# Designing a minibinder against HypA

A glutamate sits on a helix of the bacterial nickel metallochaperone HypA, next to an arginine and close to a valine-rich strand. This is the site where an 85-residue minibinder meets the protein. Every structure and outcome described here is a computational prediction, and none comes from an experiment.

Target sequence: MHESAMMKNLVRQIDDVATREGAKSVVSISVWLGALSHFTPEHFVEHFREDAKGSLAEGAEVKFEVSNDTQDPKAQDAVLVAVEVSED

Starting binder sequence: NELLIVIHRLRIFYKNGTIIIEYPYGEFPVEAEEEAKKIAEKAAKEAIKIAKEIAKKLKVPVVVIVIIKIGNKTTKKIYFIPANQ

In silico complex, binder last:
């Protein structure tokens, strides 16, 4: 439930920014995974691909930076760091 | 609530509680693609450094948008800098 709500919000954020910038596709996203986020990269991609269906984010490559710092204030989060889009 | 400020090719806007920094970096031929990406990464790092200082000082989120054209394709790389508490 927590991971599903987080993923839906993240996909919405990506779709909103891509639309605002006039993009035709999302080429990649970059995600910082907190040490306590309960995501592995593989688990994240699985959920992302499902939730991104039908959005501009569909088919985007996912790049990761994985934190091991359990004391980070954002340790429980998966944070969208960057989005690369194409207008073509 | 839109405000435009231009500093060294950076265009700075304020919109809906977020500061947007656009860097229209330039146009490159397809043959220079790899070099253009390296130079754009360097430019992005500088813009992000400015964005982090702004976010920290003003306590507002900042979005950095680096825009490059390689051949006929325009791409944008968008970075999200959260507000520092």
């Amino acid at each position: 439930m927590h991971e599903s709500a987080m993923m839906k919000n993240l996909v919405r954020q990506i779709d909103d920014v891509a639309t605002r910038e006039g993009a035709k596709s999302v080429v990649s996203i970059s995600v910082w995974l907190g040490a306590l986020s309960h995501f592995t990269p593989e688990h994240f991609v699985e959920h992302f691909r499902e939730d991104a269906k039908g959005s501009l984010a569909e088919g985007a490559e996912v790049k990761f930076e994985v934190s091991n710092d359990t004391q980070d204030p954002k340790a429980q989060d998966a944070v969208l760091v960057a989005v690369e889009v194409s207008e073509d | 609530n839109e405000l435009l400020i231009v500093i060294h090719r950076l265009r700075i806007f304020y919109k809906n509680g977020t500061i947007i920094i656009e860097y229209p970096y330039g146009e490159f031929p397809v043959e220079a693609e790899e070099e253009a990406k390296k130079i754009a990464e360097k430019a992005a790092k500088e813009a992000i450094k400015i964005a982090k200082e702004i976010a920290k000082k003003l306590k507002v989120p900042v979005v950095v948008i680096v825009i490059i054209k390689i051949g006929n394709k325009t791409t944008k790389k968008i970075y999200f800098i959260p507000a520092n508490q």

The binder's fourth strand pairs with the target through backbone hydrogen bonds, joining binder Thr74, Lys76, Ile78 and Phe80 to target Glu87, Val85, Val83 and Val81, respectively. Binder side chains also reach the target helix at Val17 and at that glutamate, Glu21. Each variant makes one substitution in the binder and is compared with the best design so far, from which it is built.

## Phe80→Tyr

Binder Phe80 rests against target Val17, Leu80, Ala82 and Val83. What happens when its ring gains a hydroxyl?

Result: The variant ranks far lower, and Phe80 stays. Tyrosine keeps the backbone hydrogen bond but, of those hydrophobic partners, holds only target Leu80. Binder Ile78 also loses target Val17. The hydroxyl probably fits poorly in this nonpolar patch and displaces the ring.

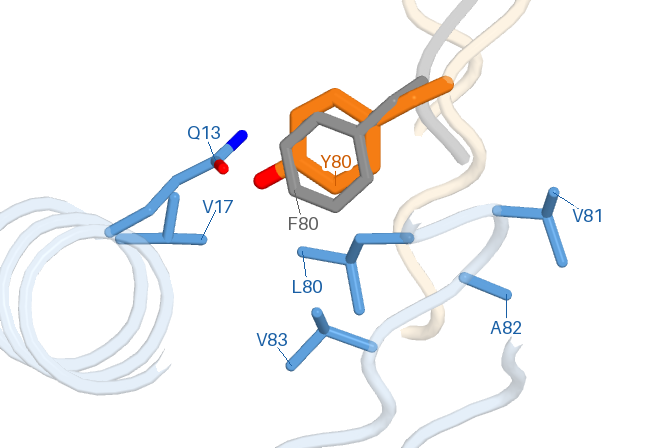
Phe80→Tyr, with the old side chain in gray, the new one in orange and target residues, including Val17, Leu80, Ala82 and Val83, in blue. Here and below, any dashes link polar atoms that lie close in one sampled model; the text counts only contacts that most of the models share.

## Val63→Glu

Binder Val63, on the third strand, has no lasting contact with the target. What does a negative charge do here?

Result: The substitution is predicted to be beneficial and is carried forward. Glu63 forms a salt bridge with target Arg20, and binder Lys77 now touches target Glu84. The gain likely comes from reaching a charge that valine cannot pair with.

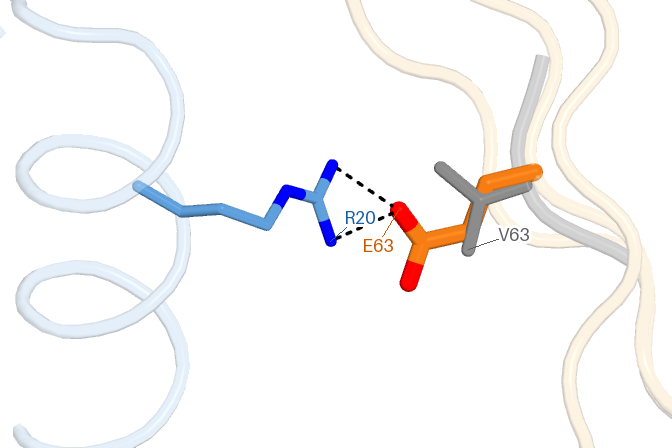
Val63→Glu beside target Arg20.

## Lys76→Glu

Binder Lys76 forms salt bridges with target Glu21 and Glu87, hydrogen-bonds to the Glu21 backbone and lies against target Val85. What follows from reversing its charge?

Result: The variant is less likely to bind, by the model, and is set aside. Strand pairing survives, but the salt bridges and the bond to the Glu21 backbone disappear. Repulsion from the target's glutamates is the likely cost.

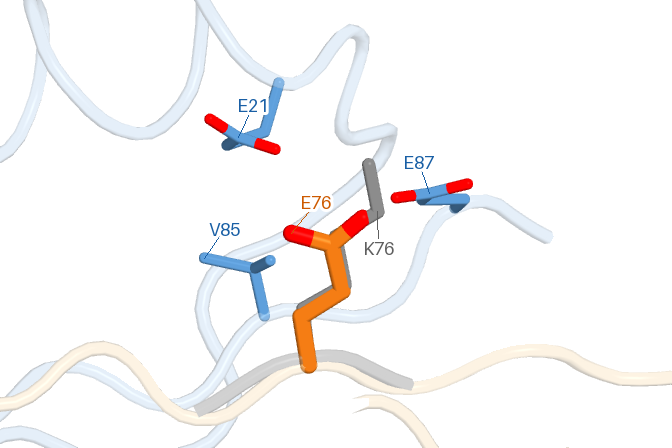
Lys76→Glu with target Glu21, Val85 and Glu87.

## Phe28→Tyr

Binder Phe28, on the second strand, makes no consistent target contact. Does an added hydroxyl matter?

Result: The substitution is predicted to be neutral and is not kept. Binder Thr75 picks up a contact with target Ser86, but the tyrosine itself stays out of the interface, which probably explains the unchanged rank.

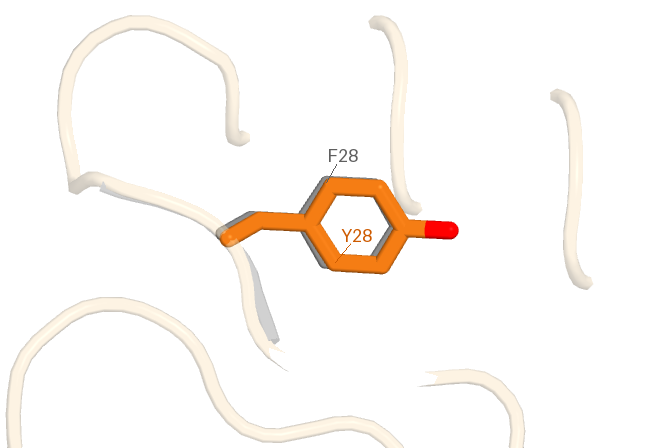
Phe28→Tyr, with no target residue near enough to draw.

## Ile78→Thr

Binder Ile78 nestles against target Val17 and Val85. How does a smaller, polar side chain fare?

Result: The variant ranks lower, so Ile78 remains. Threonine hydrogen-bonds to target Glu21 but gives up the packing against those valines, and binder Lys76 loses its salt bridge to Glu21. The new bond apparently cannot repay these losses.

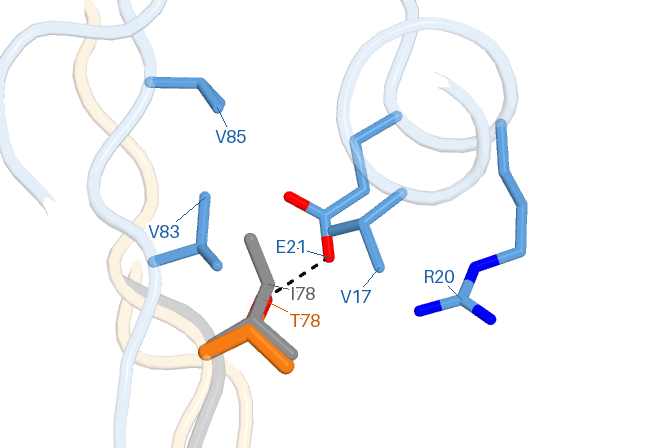
Ile78→Thr among target Val17, Glu21, Val83 and Val85.

## Ile65→Val

Binder Ile65, on the third strand, only grazes target Arg20 and Glu21 in the best design so far. What does shortening it do?

Result: The substitution is predicted to be tolerated, without benefit, and is not adopted. Valine skims the same residues, while binder Ile78 gains contact with target Glu21. The missing carbon seems to contribute little.

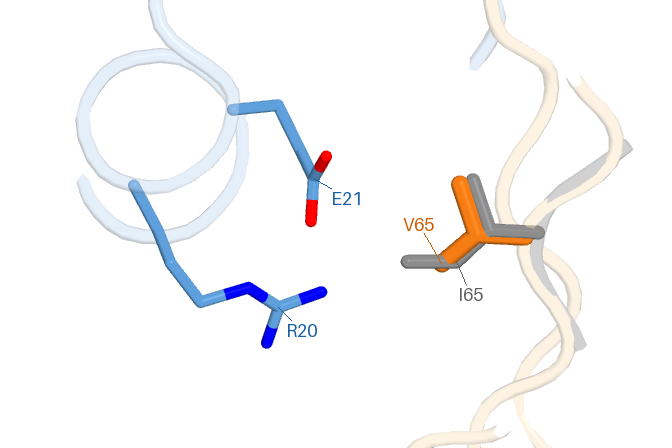
Ile65→Val near target Arg20 and Glu21.

## Thr74→Asn

Binder Thr74 leans on target Glu87 and pairs with its backbone. What changes with an amide side chain?

Result: The rank is about the same, and Thr74 stays. Asparagine still touches Glu87, with another hydrogen bond replacing the backbone pairing, and binder Lys76 loses its salt bridge to that residue. Gains and losses may roughly cancel.

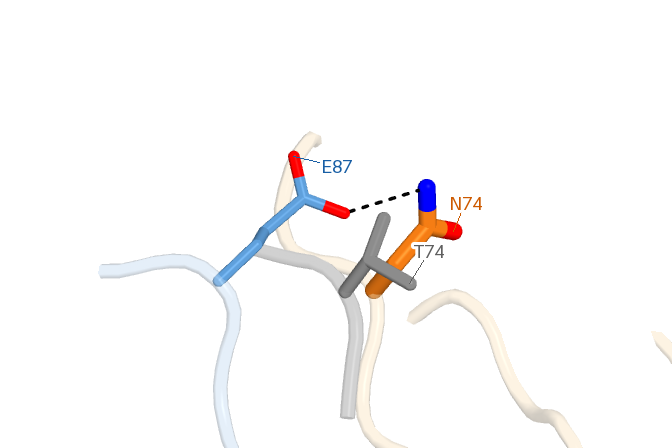
Thr74→Asn beside target Glu87.

## Ile78→Trp

Binder Ile78 contacts target Val17 and Val85 with a compact, branched side chain. How does a large aromatic ring compare?

Result: The substitution is predicted to be severely damaging and is dropped. Tryptophan spreads over target Val17, Leu80, Ala82 and Val83 but loses Val85, while binder Phe80 loses target Val17 and Leu80. The binder's rings appear to compete for the same patch.

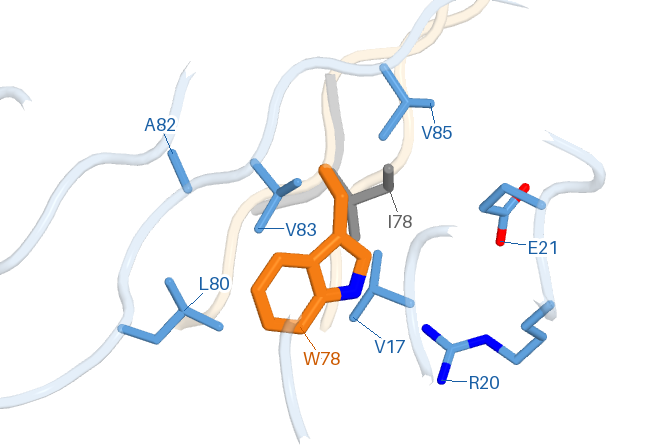
Ile78→Trp with target residues including Val17, Leu80, Ala82, Val83 and Val85.

## Ile65→Trp

Binder Ile65 lies just within reach of target Arg20 and Glu21. What is the effect of much more bulk?

Result: The variant is about as likely to bind, by the model, and is not kept. Tryptophan also makes only glancing contact. Binder Glu41 gains a salt bridge with target Lys63 and binder Ile78 meets target Glu21, while binder Lys76 loses its packing against Glu21 and its bond to that backbone. These shifts may offset one another.

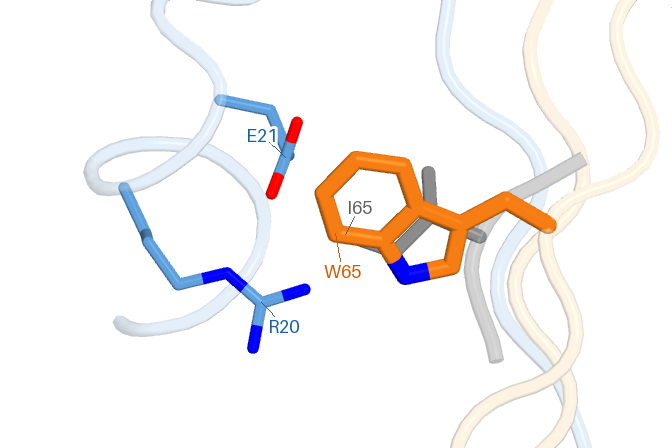
Ile65→Trp near target Arg20 and Glu21.

## Lys76→Arg

Binder Lys76 bridges target Glu21 and Glu87 and touches target Val85. Does the kind of positive group matter?

Result: Arginine is predicted to be neutral and is not carried forward. It preserves the salt bridges and packing, though not the bond to the Glu21 backbone. Either long, positive side chain seems to do much the same job.

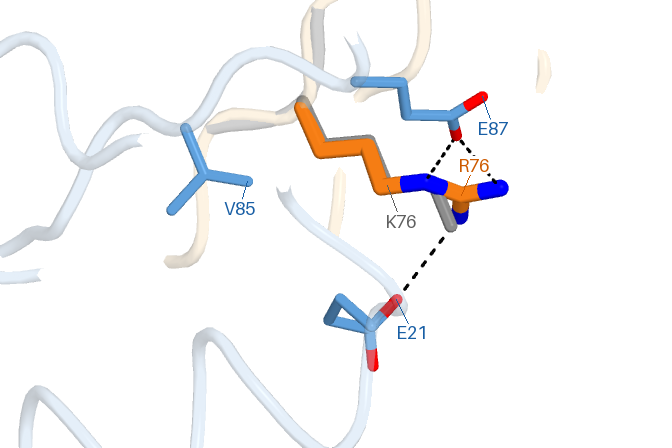
Lys76→Arg with target Glu21, Val85 and Glu87.

## Lys76→His

Binder Lys76 reaches target Glu21 and Glu87 with a flexible, charged chain. What happens with a short polar ring instead?

Result: The variant ranks higher and becomes the best design so far. His76 trades the salt bridges for hydrogen bonds to the same glutamates and fits against them and target Val85. Binder Thr75 and Ile78 gain contacts with target Ser86 and Glu21, respectively. Histidine is usually mostly uncharged, so a snug hydrogen-bonding fit may matter more here than a full charge.

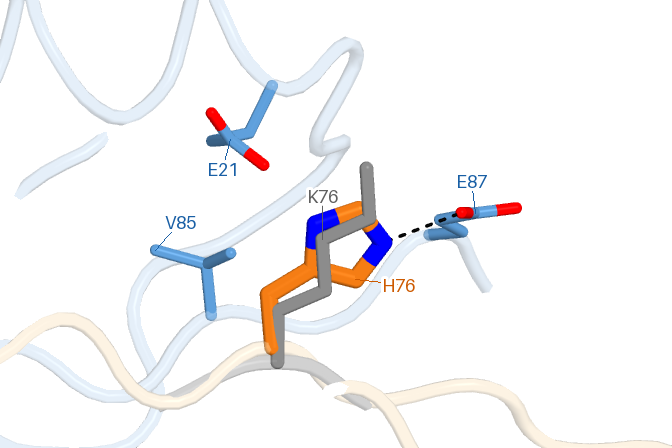
Lys76→His with target Glu21, Val85 and Glu87.

## Phe28→Tyr alongside His76

Binder Phe28 still has no regular partner on the target. How does tyrosine fare with binder His76 in place?

Result: The variant again ranks about level, and Phe28 stays. Binder Ile65 loses contact with target Glu21, but tyrosine forms no stable contact of its own, consistent with a position outside the interface.

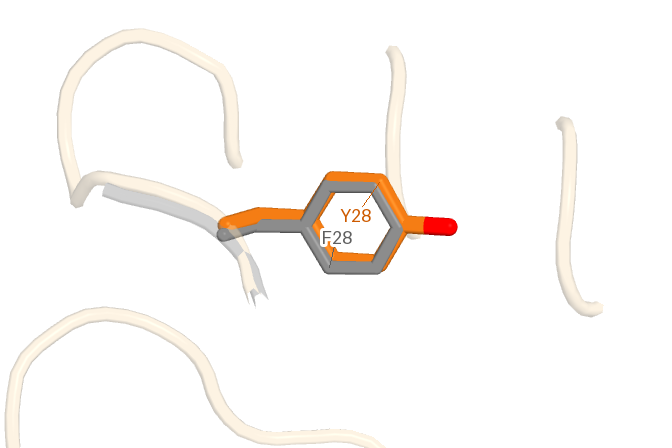
Phe28→Tyr, with no target residue within drawing distance.

## Ile65→Tyr

Binder Ile65 now rests against target Glu21. What does a ring with a polar tip do here?

Result: The substitution is predicted to be strongly deleterious and is rejected. Tyrosine keeps the Glu21 contact and adds a hydrogen bond to target Arg20, so the contacts do not explain the drop. Nor does size alone, since tryptophan is tolerated here, albeit in the design with binder Lys76.

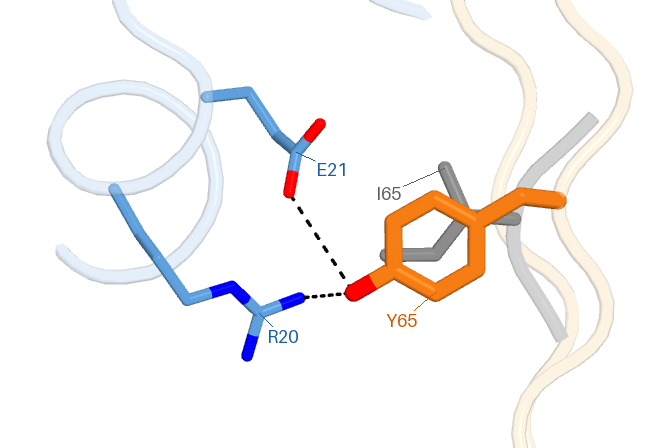
Ile65→Tyr near target Arg20 and Glu21.

## Ile78→Trp alongside His76

With His76 in the binder, its neighbor Ile78 touches target Val17 and Glu21. How does tryptophan fare in this setting?

Result: The variant ranks far lower and is discarded. Tryptophan again covers target Val17, Leu80, Ala82 and Val83, and binder Phe80 again loses target Val17 and Leu80. The repetition supports the inference that one ring crowds out the other.

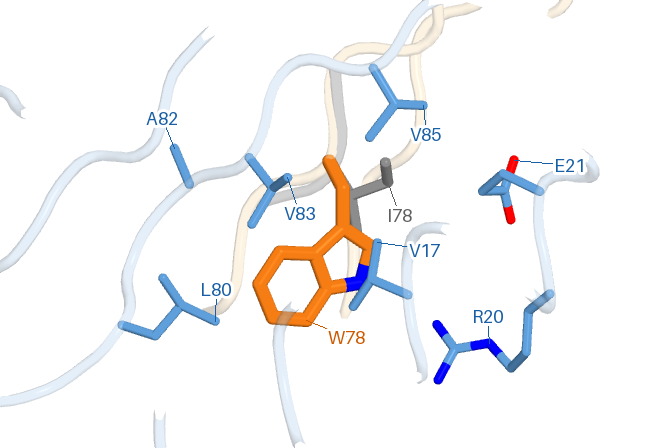
Ile78→Trp with target residues including Val17, Glu21, Leu80, Ala82 and Val83.

## Thr74→Ile

Binder Thr74 lies against target Glu87, and its backbone now hydrogen-bonds to target Glu87 and Asp88. What does a nonpolar replacement change?

Result: Isoleucine is predicted to be tolerated, with no gain, and is not kept. All these contacts persist, suggesting that the threonine hydroxyl is dispensable.

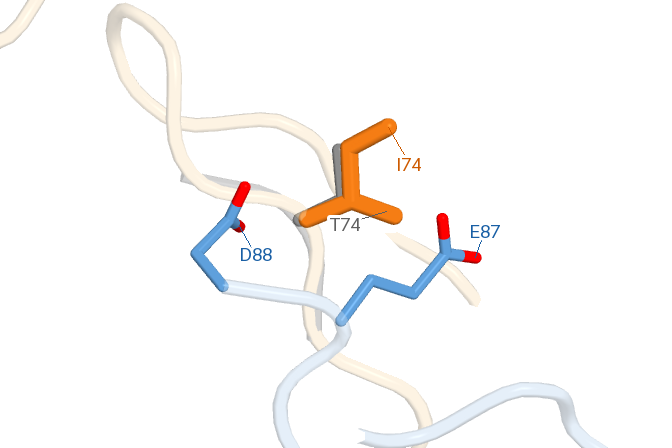
Thr74→Ile beside target Glu87 and Asp88.

## Thr75→Ser

Binder Thr75 sits against target Ser86. What comes of removing its methyl group?

Result: The rank is essentially unchanged, and Thr75 remains. Serine merely brushes target Glu84, Val85 and Ser86, so close packing here probably adds little.

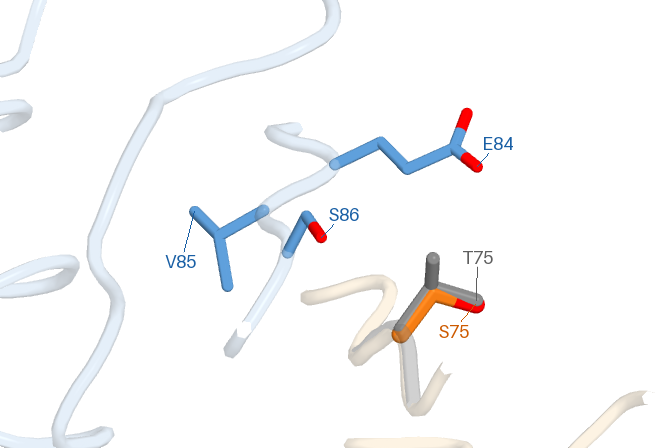
Thr75→Ser near target Glu84, Val85 and Ser86.

## Ile78→Arg

Binder Ile78 touches the target's nonpolar Val17 and acidic Glu21. How does a positive side chain fare between them?

Result: The variant is far less likely to bind, by the model, and Ile78 stays. The binder adopts a different pose, in which arginine forms salt bridges with target Glu21 and Glu87 and pairs with the backbone of target Val85 instead of Val83. The shifted strand pairing and lost hydrophobic contact probably outweigh the charge attraction.

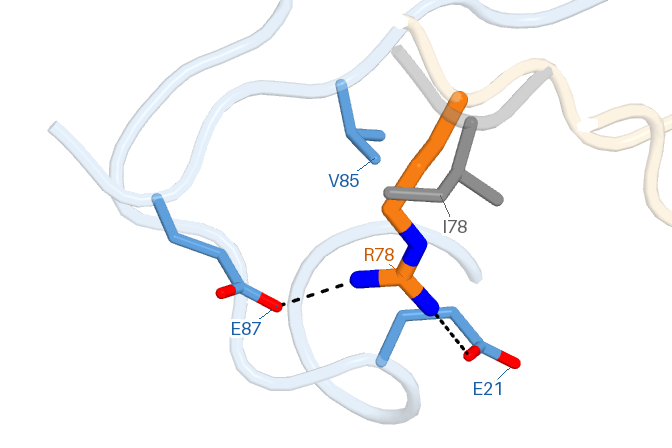
Ile78→Arg with target Glu21, Val85 and Glu87, the old binder overlaid on the new pose.

## Phe13→Asp

Binder Phe13, on the first strand, has no persistent target contact. What happens when a small acid replaces the ring?

Result: The substitution is predicted to be advantageous and is kept. Asp13 does not engage the target either, but binder Arg9 gains a salt bridge with target Glu21, and binder Arg11 settles against target Arg20 despite their like charges. Binder Glu22 also no longer lies close to the similarly charged Glu21. The benefit seems indirect, perhaps arising from a change in how the first strand sits.

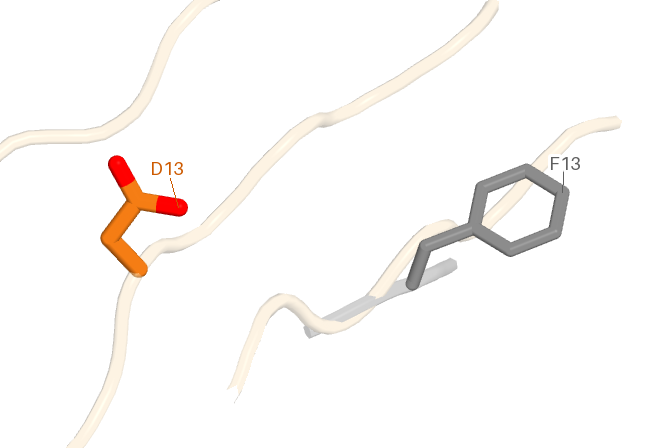
Phe13→Asp, with the old binder overlaid on the new pose and no target residue near enough to draw.

## The design with Val63→Glu, Lys76→His and Phe13→Asp

The best design overall carries these three substitutions. It ranks far higher than the starting design, and its interface is predicted with confidence.

Final binder sequence: NELLIVIHRLRIDYKNGTIIIEYPYGEFPVEAEEEAKKIAEKAAKEAIKIAKEIAKKLKVPVEVIVIIKIGNKTTHKIYFIPANQ

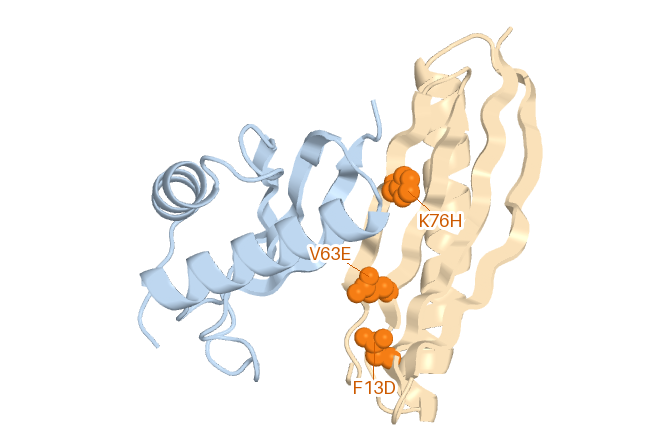
The final complex, with the target in pale blue, the binder in pale orange and the side chains introduced by Phe13→Asp, Val63→Glu and Lys76→His as orange spheres.

## What HypA wants from a binder

The predictions favor a binder strand paired with the target backbone from Val81 to Glu87, with well-sized hydrophobic side chains against target Val17 and the adjoining strand. Phenylalanine suits binder position 80, where tyrosine ranks far lower. Isoleucine suits binder position 78, where the polar, bulky and charged replacements tried are all best avoided.

Around this core, the predictions favor partners for the target's charges. Binder position 76 does best with histidine hydrogen-bonding to target Glu21 and Glu87, followed by lysine or arginine, and worst with glutamate. Glutamate at binder position 63 complements target Arg20, and aspartate at binder position 13 appears to help indirectly, possibly by letting binder Arg9 reach target Glu21.

Binder positions 28, 74 and 75 accept the substitutions tried without predicted gain. Binder position 65 likewise accepts valine or tryptophan, but the predictions weigh heavily against tyrosine there.